User: What is the target?

Expert: It is a bacterial GYD domain-containing protein, or possibly one domain of it. The site is largely helical, mixing nonpolar side chains with charged and polar ones.

User: The target sequence is: MATYVILAKFTDQGIKTVKNTPKRAAQVAEMATGFGCKVTNVYWTLGEYDVVVTLDAPDDQSLCALGMAIGAQGNVHTQTLRAFTKDEIGAIVAKLP

The starting design, a 91-residue minibinder, is: SNLTKEERAELDAKEEVELEAEAKESKKEIVEQIEEMHAEGVSKKTIMQAAAYVIYNAFDKALNKYEDTDAVLELSKELYKDIRAEIEGLN

Folding the sequences together gives this model.
């Protein structure tokens, strides 16, 4: 399992039905289990992004497919980040001379 | 709204019937797709991903269509559970 962050902005469609956003997030978390992914946190944020999701995924393909499934309904535009934990970043930087 | 209490109650009852019927039809269509994909040799993992996507789309549309969004979410959870069990039972 690897850590990912999804950054989401509401589309016009998504903001028109924004009252549904907590339940929509619950459905996304449920859908994620079908992709072998686990949503760990969901935050509604001020600033450029509207929603920030942290999750674990078994591989890039599963995460990419989930991201496409989320975006295909037209409620959000998403950008996905591969994230590294403290231990992971520690191992990566240990490779530097 | 401009509806009387009696008119509202009749609309809520009709909506509940429509939602339950739509959920049953969705389940039937998804099970048929699962059986077709399985017969074509598609893996359980891929079938589960496809089913999860279809269920999400159906219930996101239902969230925009029905006022009783708690009922929509409850039916979504039931459908996910039923479909997962169906896929796990494939041989």
């Amino acid at each position: 399992m690897a850590t990912y962050v999804i950054l989401a902005k509401f589309t016009d469609q998504g903001i028109k039905t924004v009252k549904n956003t907590p339940k929509r997030a619950a459905q996304v978390a449920e859908m994620a289990t079908g992709f072998g992914c686990k949503v760990t946190n969901v935050y509604w944020t001020l600033g450029e992004y509207d929603v920030v999701v942290t999750l674990d995924a078994p591989d890039d393909q599963s995460l990419c497919a989930l991201g496409m499934a989320i975006g295909a309904q037209g409620n959000v535009h998403t950008q996905t980040l591969r994230a590294f934990t403290k231990d992971e970043i520690g191992a990566i930087v240990a490779k530097l001379p | 709204s401009n509806l009387t209490k009696e008119e509202r109650a009749e609309l809520d009852a009709k909506e509940e019937v429509e939602l339950e019927a739509e959920a049953k039809e969705s389940k039937k269509e998804i099970v048929e797709q699962i059986e077709e994909m399985h017969a074509e040799g598609v893996s359980k993992k891929t079938i589960m991903q496809a089913a999860a996507y279809v269920i999400y789309n159906a219930f996101d549309k239902a969230l925009n269509k029905y006022e009783d969004t708690d009922a929509v979410l409850e039916l979504s959870k039931e459908l996910y559970k039923d479909i997962r069990a169906e896929i796990e039972g494939l041989n």

How do they meet?

Expert: All structures and binding outcomes here are computer predictions, not measurements. The binder's second helix lies across target residues including Arg24, Gln27, Met31, Phe35 and Gln73, while its third reaches Lys23, Glu30 and Thr33. Each mutant is made from, and compared with, the best design so far, called the baseline.

User: What happens with T69S and Y80K?

Expert: The mutant ranks worse. In the binder's third helix, Thr69 hydrogen-bonds and packs with target Lys23, and Tyr80 rests on target Glu30. Losing a methyl group and a ring may weaken that packing, but no reliable pose emerges to show which matters.

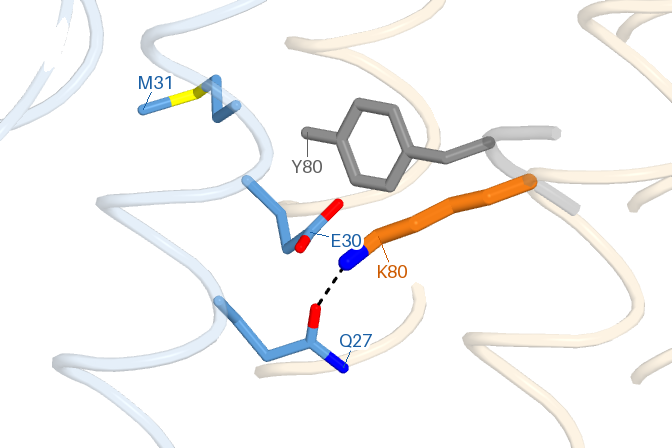
Y80K near target Gln27, Glu30 and Met31, with the old side chain gray, the new one orange and target residues blue. The close-ups each come from a single predicted structure, whose polar contacts are dashed; the text follows the consensus of the predictions, so the two can differ.

User: And D60M, in the second helix?

Expert: It is expected to hurt. Binder Asp60 forms a salt bridge with target Arg24 and a hydrogen bond with target Asn75. Methionine lacks the carboxylate for these, which may explain why the model cannot place the mutant confidently.

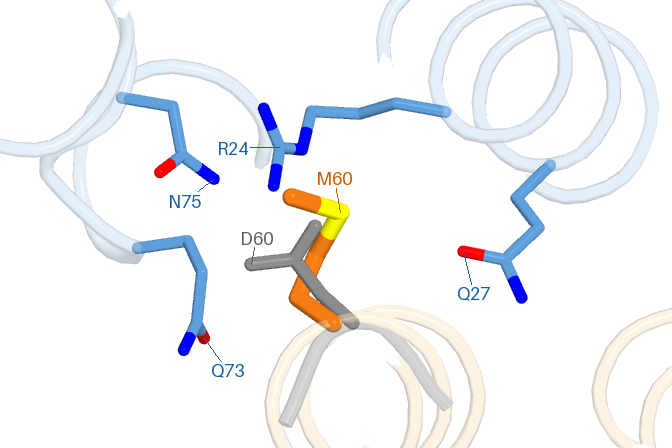
D60M overlaid on the baseline pose, with target Arg24, Gln73 and Asn75.

User: What about N57I with K61P?

Expert: The pair underperforms in silico. Both original residues only graze target Gln73, and the mutant's placement is uncertain. Proline could disrupt the second helix, though its effect is not isolated.

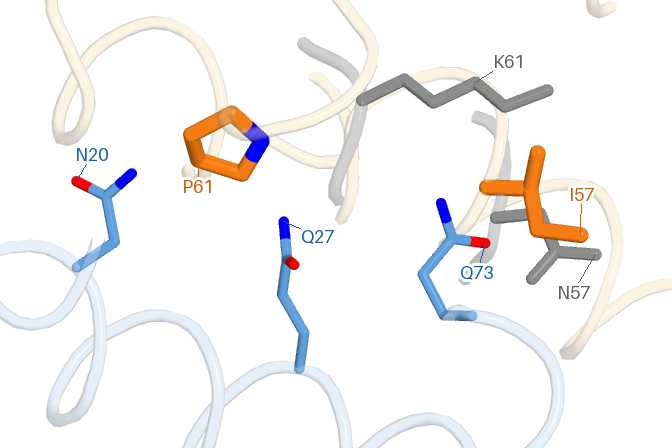
N57I and K61P overlaid on the baseline pose, with target Asn20, Gln27 and Gln73.

User: How does L63K fare?

Expert: It is less likely to bind, by the model. Binder Leu63 nestles against target Asn20 and Lys23, with a backbone hydrogen bond to Asn20. The mutant has no dependable pose; plausibly, a positive charge suits the neighborhood of target Lys23 and Arg24 poorly.

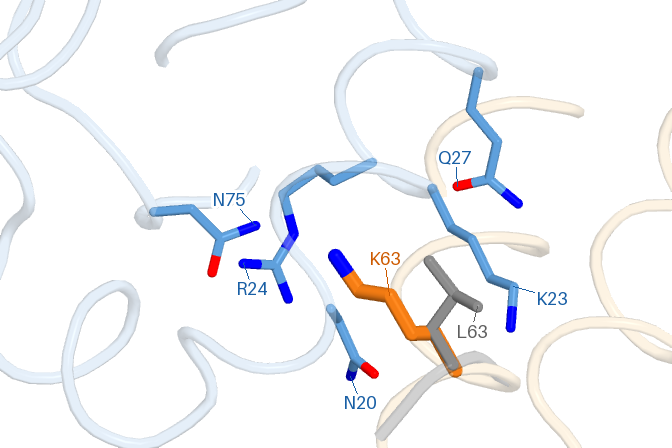
L63K overlaid on the baseline pose, with target Asn20, Lys23 and Arg24.

User: What does K61M do?

Expert: It ranks worse, and its docking is uncertain. Binder Lys61 only brushes target Gln73, so the contacts do not explain this result.

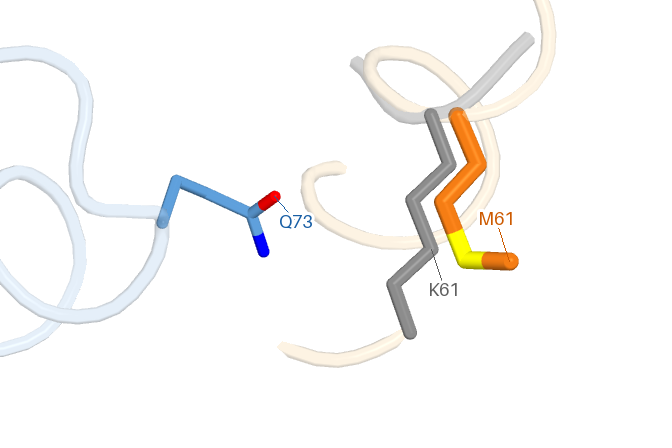
K61M with target Gln73.

User: And N57R with S76H?

Expert: The modelled interface deteriorates. Binder Asn57 lies at the margin near target Gln73, and Ser76, in the third helix, skims target Gln27 and Glu30. Larger side chains might crowd these spots, but there is no trustworthy pose to check.

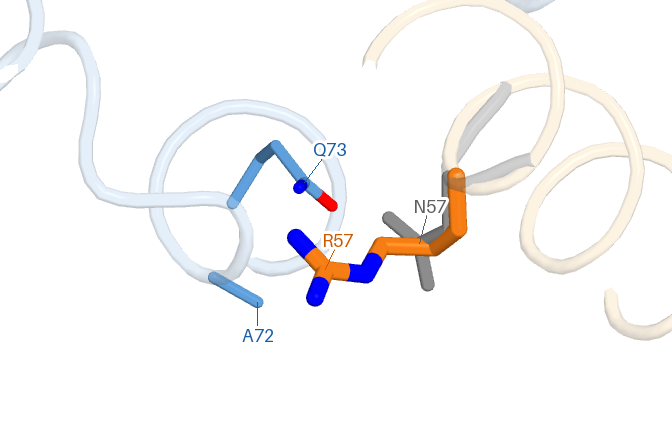
N57R overlaid on the baseline pose, with target Ala72 and Gln73.

User: What comes of F59R and R84Q?

Expert: Together they are expected to hurt. Binder Phe59 leans on target Gln27, and binder Arg84 hydrogen-bonds to target Thr33. Arginine at 59 would bring positive charge near target Lys23 and Arg24, while glutamine at 84 has less reach. Either could account for the unresolved pose.

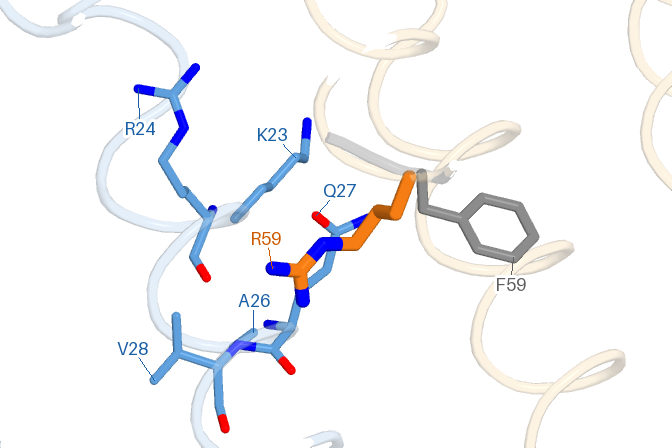
F59R overlaid on the baseline pose, with target Lys23, Arg24 and Gln27.

User: Suppose Y53S is combined with L63K?

Expert: This mutant underperforms in silico. Binder Tyr53 covers target Ala69 and Ala72, which little serine could hardly do, and the leucine beside target Asn20 and Lys23 is gone again. No clear pose results, but since L63K ranks worse alone, the serine's share is unknown.

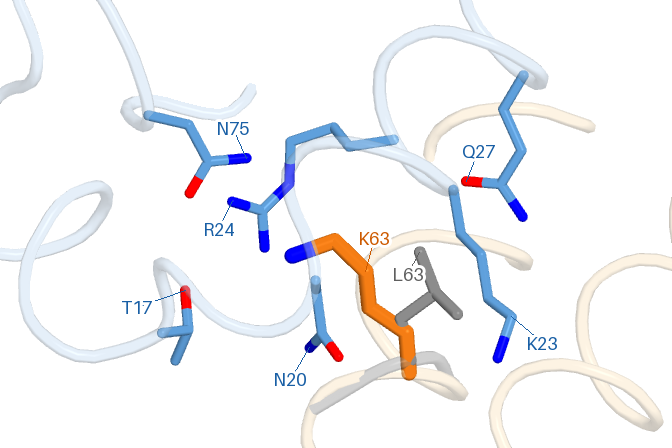
L63K overlaid on the baseline pose, with target Asn20, Lys23, Arg24 and Gln27.

User: How about Y56V and D60N?

Expert: By the model, binding becomes less likely. Binder Tyr56 sits centrally among target Gln27, Val28, Met31 and Gln73, a space valine probably underfills. Asparagine at 60 also removes the charge that pairs with target Arg24. The pose is unreliable, and the two effects cannot be separated.

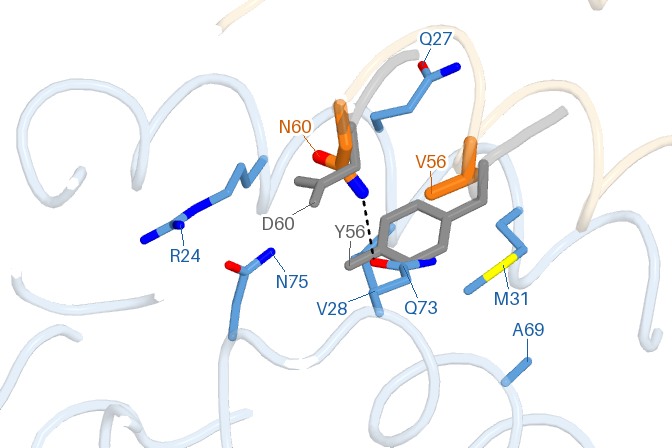
Y56V and D60N with target Arg24, Gln27, Val28, Met31 and Gln73.

User: And Q49I with Y56L?

Expert: They rank worse, without a convincing pose. Binder Gln49 lies against target Phe35, where branched isoleucine may fit awkwardly. Leucine at 56 lacks tyrosine's broad ring for contact with target Val28 and Met31. Both mutants without that ring suffer, though each carries another substitution.

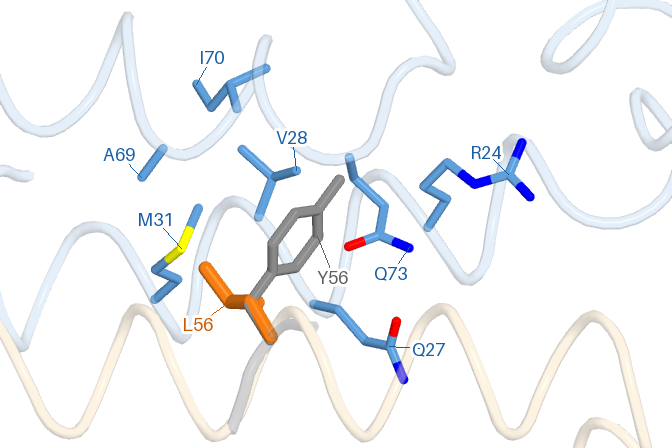
Y56L overlaid on the baseline pose, with target Gln27, Val28, Met31 and Gln73.

User: What is predicted for A23S and Q49M?

Expert: The modelled interface improves greatly, and this becomes the baseline. Binder position 23, in the first helix, has no consistent target contact before or after. Met49 meets target Phe35 as glutamine does, but its flexible, nonpolar chain probably suits the ring better. Binder Asn57 now packs against target Gln73, while binder Asn64 loses its hydrogen bond to target Asn20. Methionine is the likelier cause, but it is not tested alone.

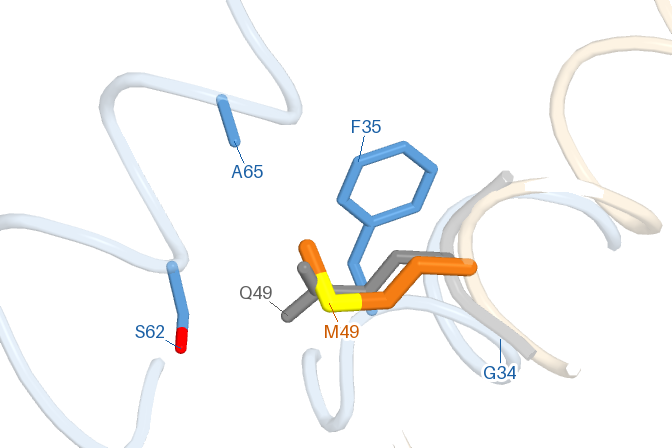
Q49M with target Gly34, Phe35, Ser62 and Ala65.

User: What does A52F do to that baseline?

Expert: It outperforms it in silico and is carried forward. Binder Ala52 touches target Met31 and Phe35, whereas Phe52 spreads over Met31 and Gly34. Glycine has no side chain, so it plausibly leaves room for a ring to lie against the helix. Binder Tyr80 trades hydrogen bonds with target Thr33 and the Glu30 backbone for one with Gln27, and binder Asn64 loses one with target Arg24.

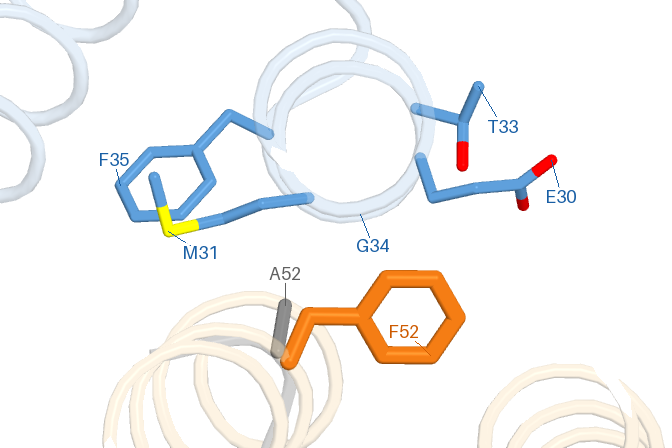
A52F with target Met31, Gly34 and Phe35.

User: What about F59N with L63A?

Expert: The mutant ranks far worse. Binder Phe59 packs against target Lys23 and Gln27; asparagine keeps only the Gln27 contact, adding a hydrogen bond there. Ala63 gives up leucine's hold on target Asn20. The new bond apparently cannot make up for the lost nonpolar surface.

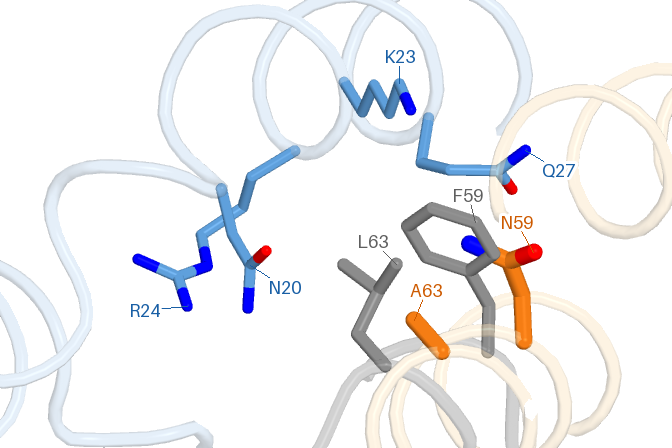
F59N and L63A with target Asn20, Lys23, Arg24 and Gln27.

User: And M49Y with N57Y?

Expert: The modelled interface deteriorates sharply. Binder Tyr49 keeps methionine's contact with target Phe35, adds Gly34 and hydrogen-bonds to Ser62. Binder Tyr57 still touches target Gln73 but loses asparagine's hydrogen bond to it, while binder Asp60 gains one. These contacts do not explain so large a drop, although the added bulk may strain the fit.

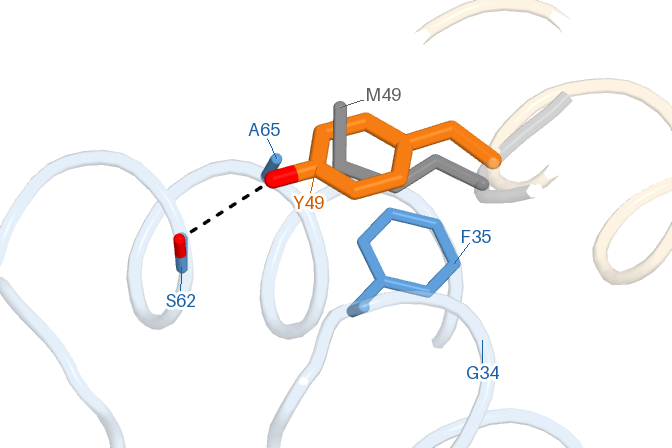
M49Y with target Gly34, Phe35, Ser62 and Ala65.

User: How does D60G compare?

Expert: It is expected to hurt. The links to target Arg24 and Asn75 vanish, and glycine scarcely reaches target Gln27 and Gln73. Other contacts shift: binder Tyr56 picks up target Ile70, for example, while binder Tyr53 loses target Ala72. Glycine can destabilize helices, but every replacement tried at 60 removes the negative charge, suggesting that the salt bridge matters.

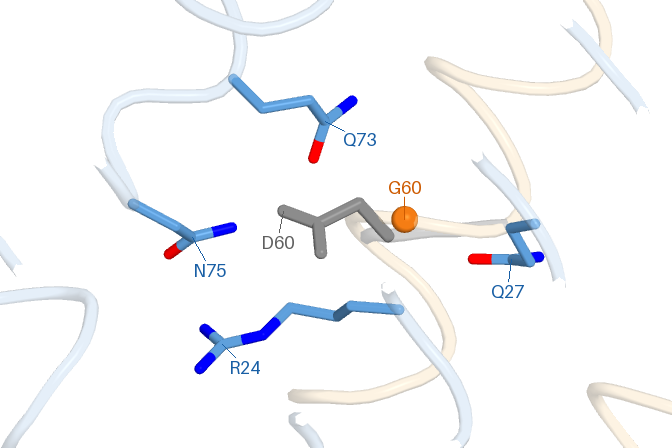
D60G with target Arg24, Gln27, Gln73 and Asn75.

User: What happens with Y53F and N64D?

Expert: This mutant is more likely to bind, by the model, and becomes the baseline. Binder Phe53 covers target Ala69 and Ala72 just as tyrosine does, so the hydroxyl seems dispensable. Where binder Asn64 makes only glancing contact, Asp64 packs against target Thr17, hydrogen-bonds to Asn20 and forms a salt bridge with Arg24. Binder Asp60 and Leu63 also gain packing on that arginine. The added charge is a plausible cause, though neither substitution is isolated.

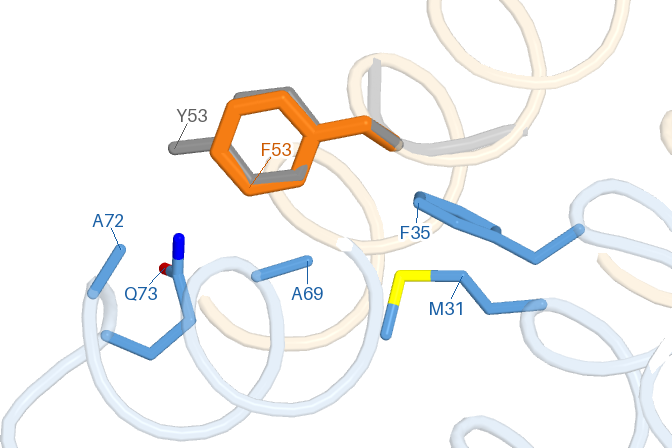
Y53F with target Met31, Phe35, Ala69 and Ala72.

User: And L63E with T69V?

Expert: They underperform badly in silico. Binder Glu63 gains a salt bridge with target Arg24 and touches Asn20, but loses leucine's packing on Lys23 and Arg24 and the backbone bond to Asn20. Binder Val69 still meets target Lys23, without threonine's hydrogen bond. Binder Asp64 also lets go of target Thr17 and Asn20. Another acid beside Asp60 and Asp64 may disturb their arrangement.

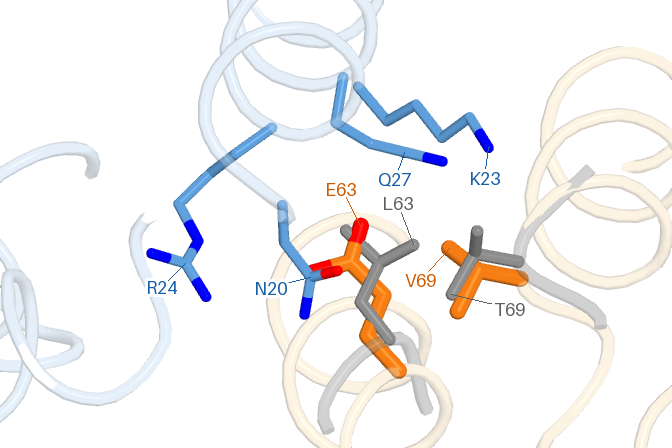
L63E and T69V with target Asn20, Lys23, Arg24 and Gln27.

User: What about F52L and Y80H?

Expert: The result ranks much worse. Binder Leu52 retains target Met31 but loses Gly34. Binder His80 keeps tyrosine's hydrogen bond to target Gln27 and its contact with Glu30, but misses Met31. Binder Phe59 gains packing on target Lys23 and Gln27, while binder Asp60 and Leu63 lose theirs on Arg24. Thinner coverage around target Met31 is a reasonable explanation, with either substitution possibly responsible.

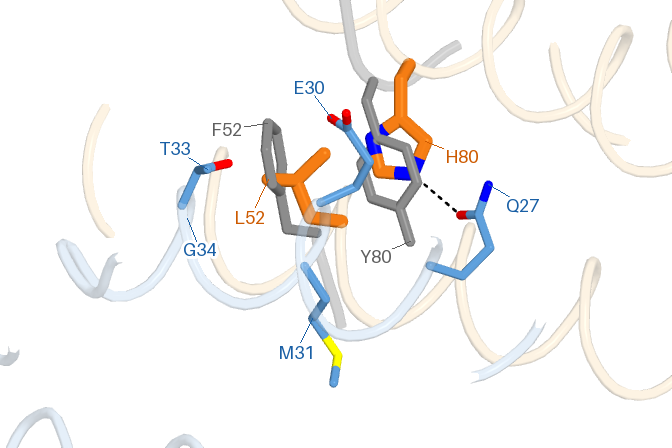
Y80H and F52L with target Gln27, Glu30, Met31 and Gly34.

User: Which design is best overall?

Expert: The one carrying A23S, Q49M, A52F, Y53F and N64D. It ranks far better than the start, and its predicted interface is confident.

Its sequence is: SNLTKEERAELDAKEEVELEAESKESKKEIVEQIEEMHAEGVSKKTIMMAAFFVIYNAFDKALDKYEDTDAVLELSKELYKDIRAEIEGLN

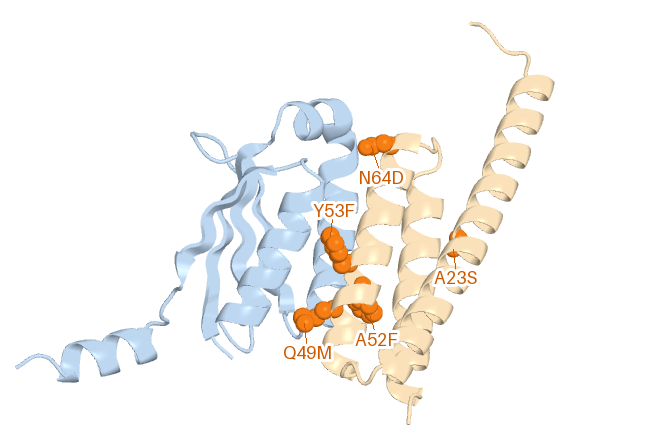
The final complex, with the target pale blue, the binder pale orange and side chains that differ from the start as orange spheres.

User: What does this target want from a binder?

Expert: The predictions favor a nonpolar stretch along the binder's second helix: flexible Met49 against target Phe35, and aromatic rings at 52 over target Met31 and Gly34, at 53 over Ala69 and Ala72, and at 56 among Gln27, Val28, Met31 and Gln73.

Further along, they favor aspartates at binder positions 60 and 64 to pair with target Arg24, with Phe59 and Leu63 supplying nonpolar bulk nearby and a compact Asn57 bonding to target Gln73. In the third helix, the best design keeps Thr69 and Asp70 at target Lys23, Tyr80 across Gln27, Glu30 and Met31, and Arg84 at Thr33.

The predictions argue against removing the charge at binder position 60, putting either charge at 63, or replacing Lys61. Shrinking the aromatic side chains and enlarging position 57 also look unfavorable, though that evidence comes from paired substitutions. Here, an added hydrogen bond or salt bridge does not appear to repay lost packing.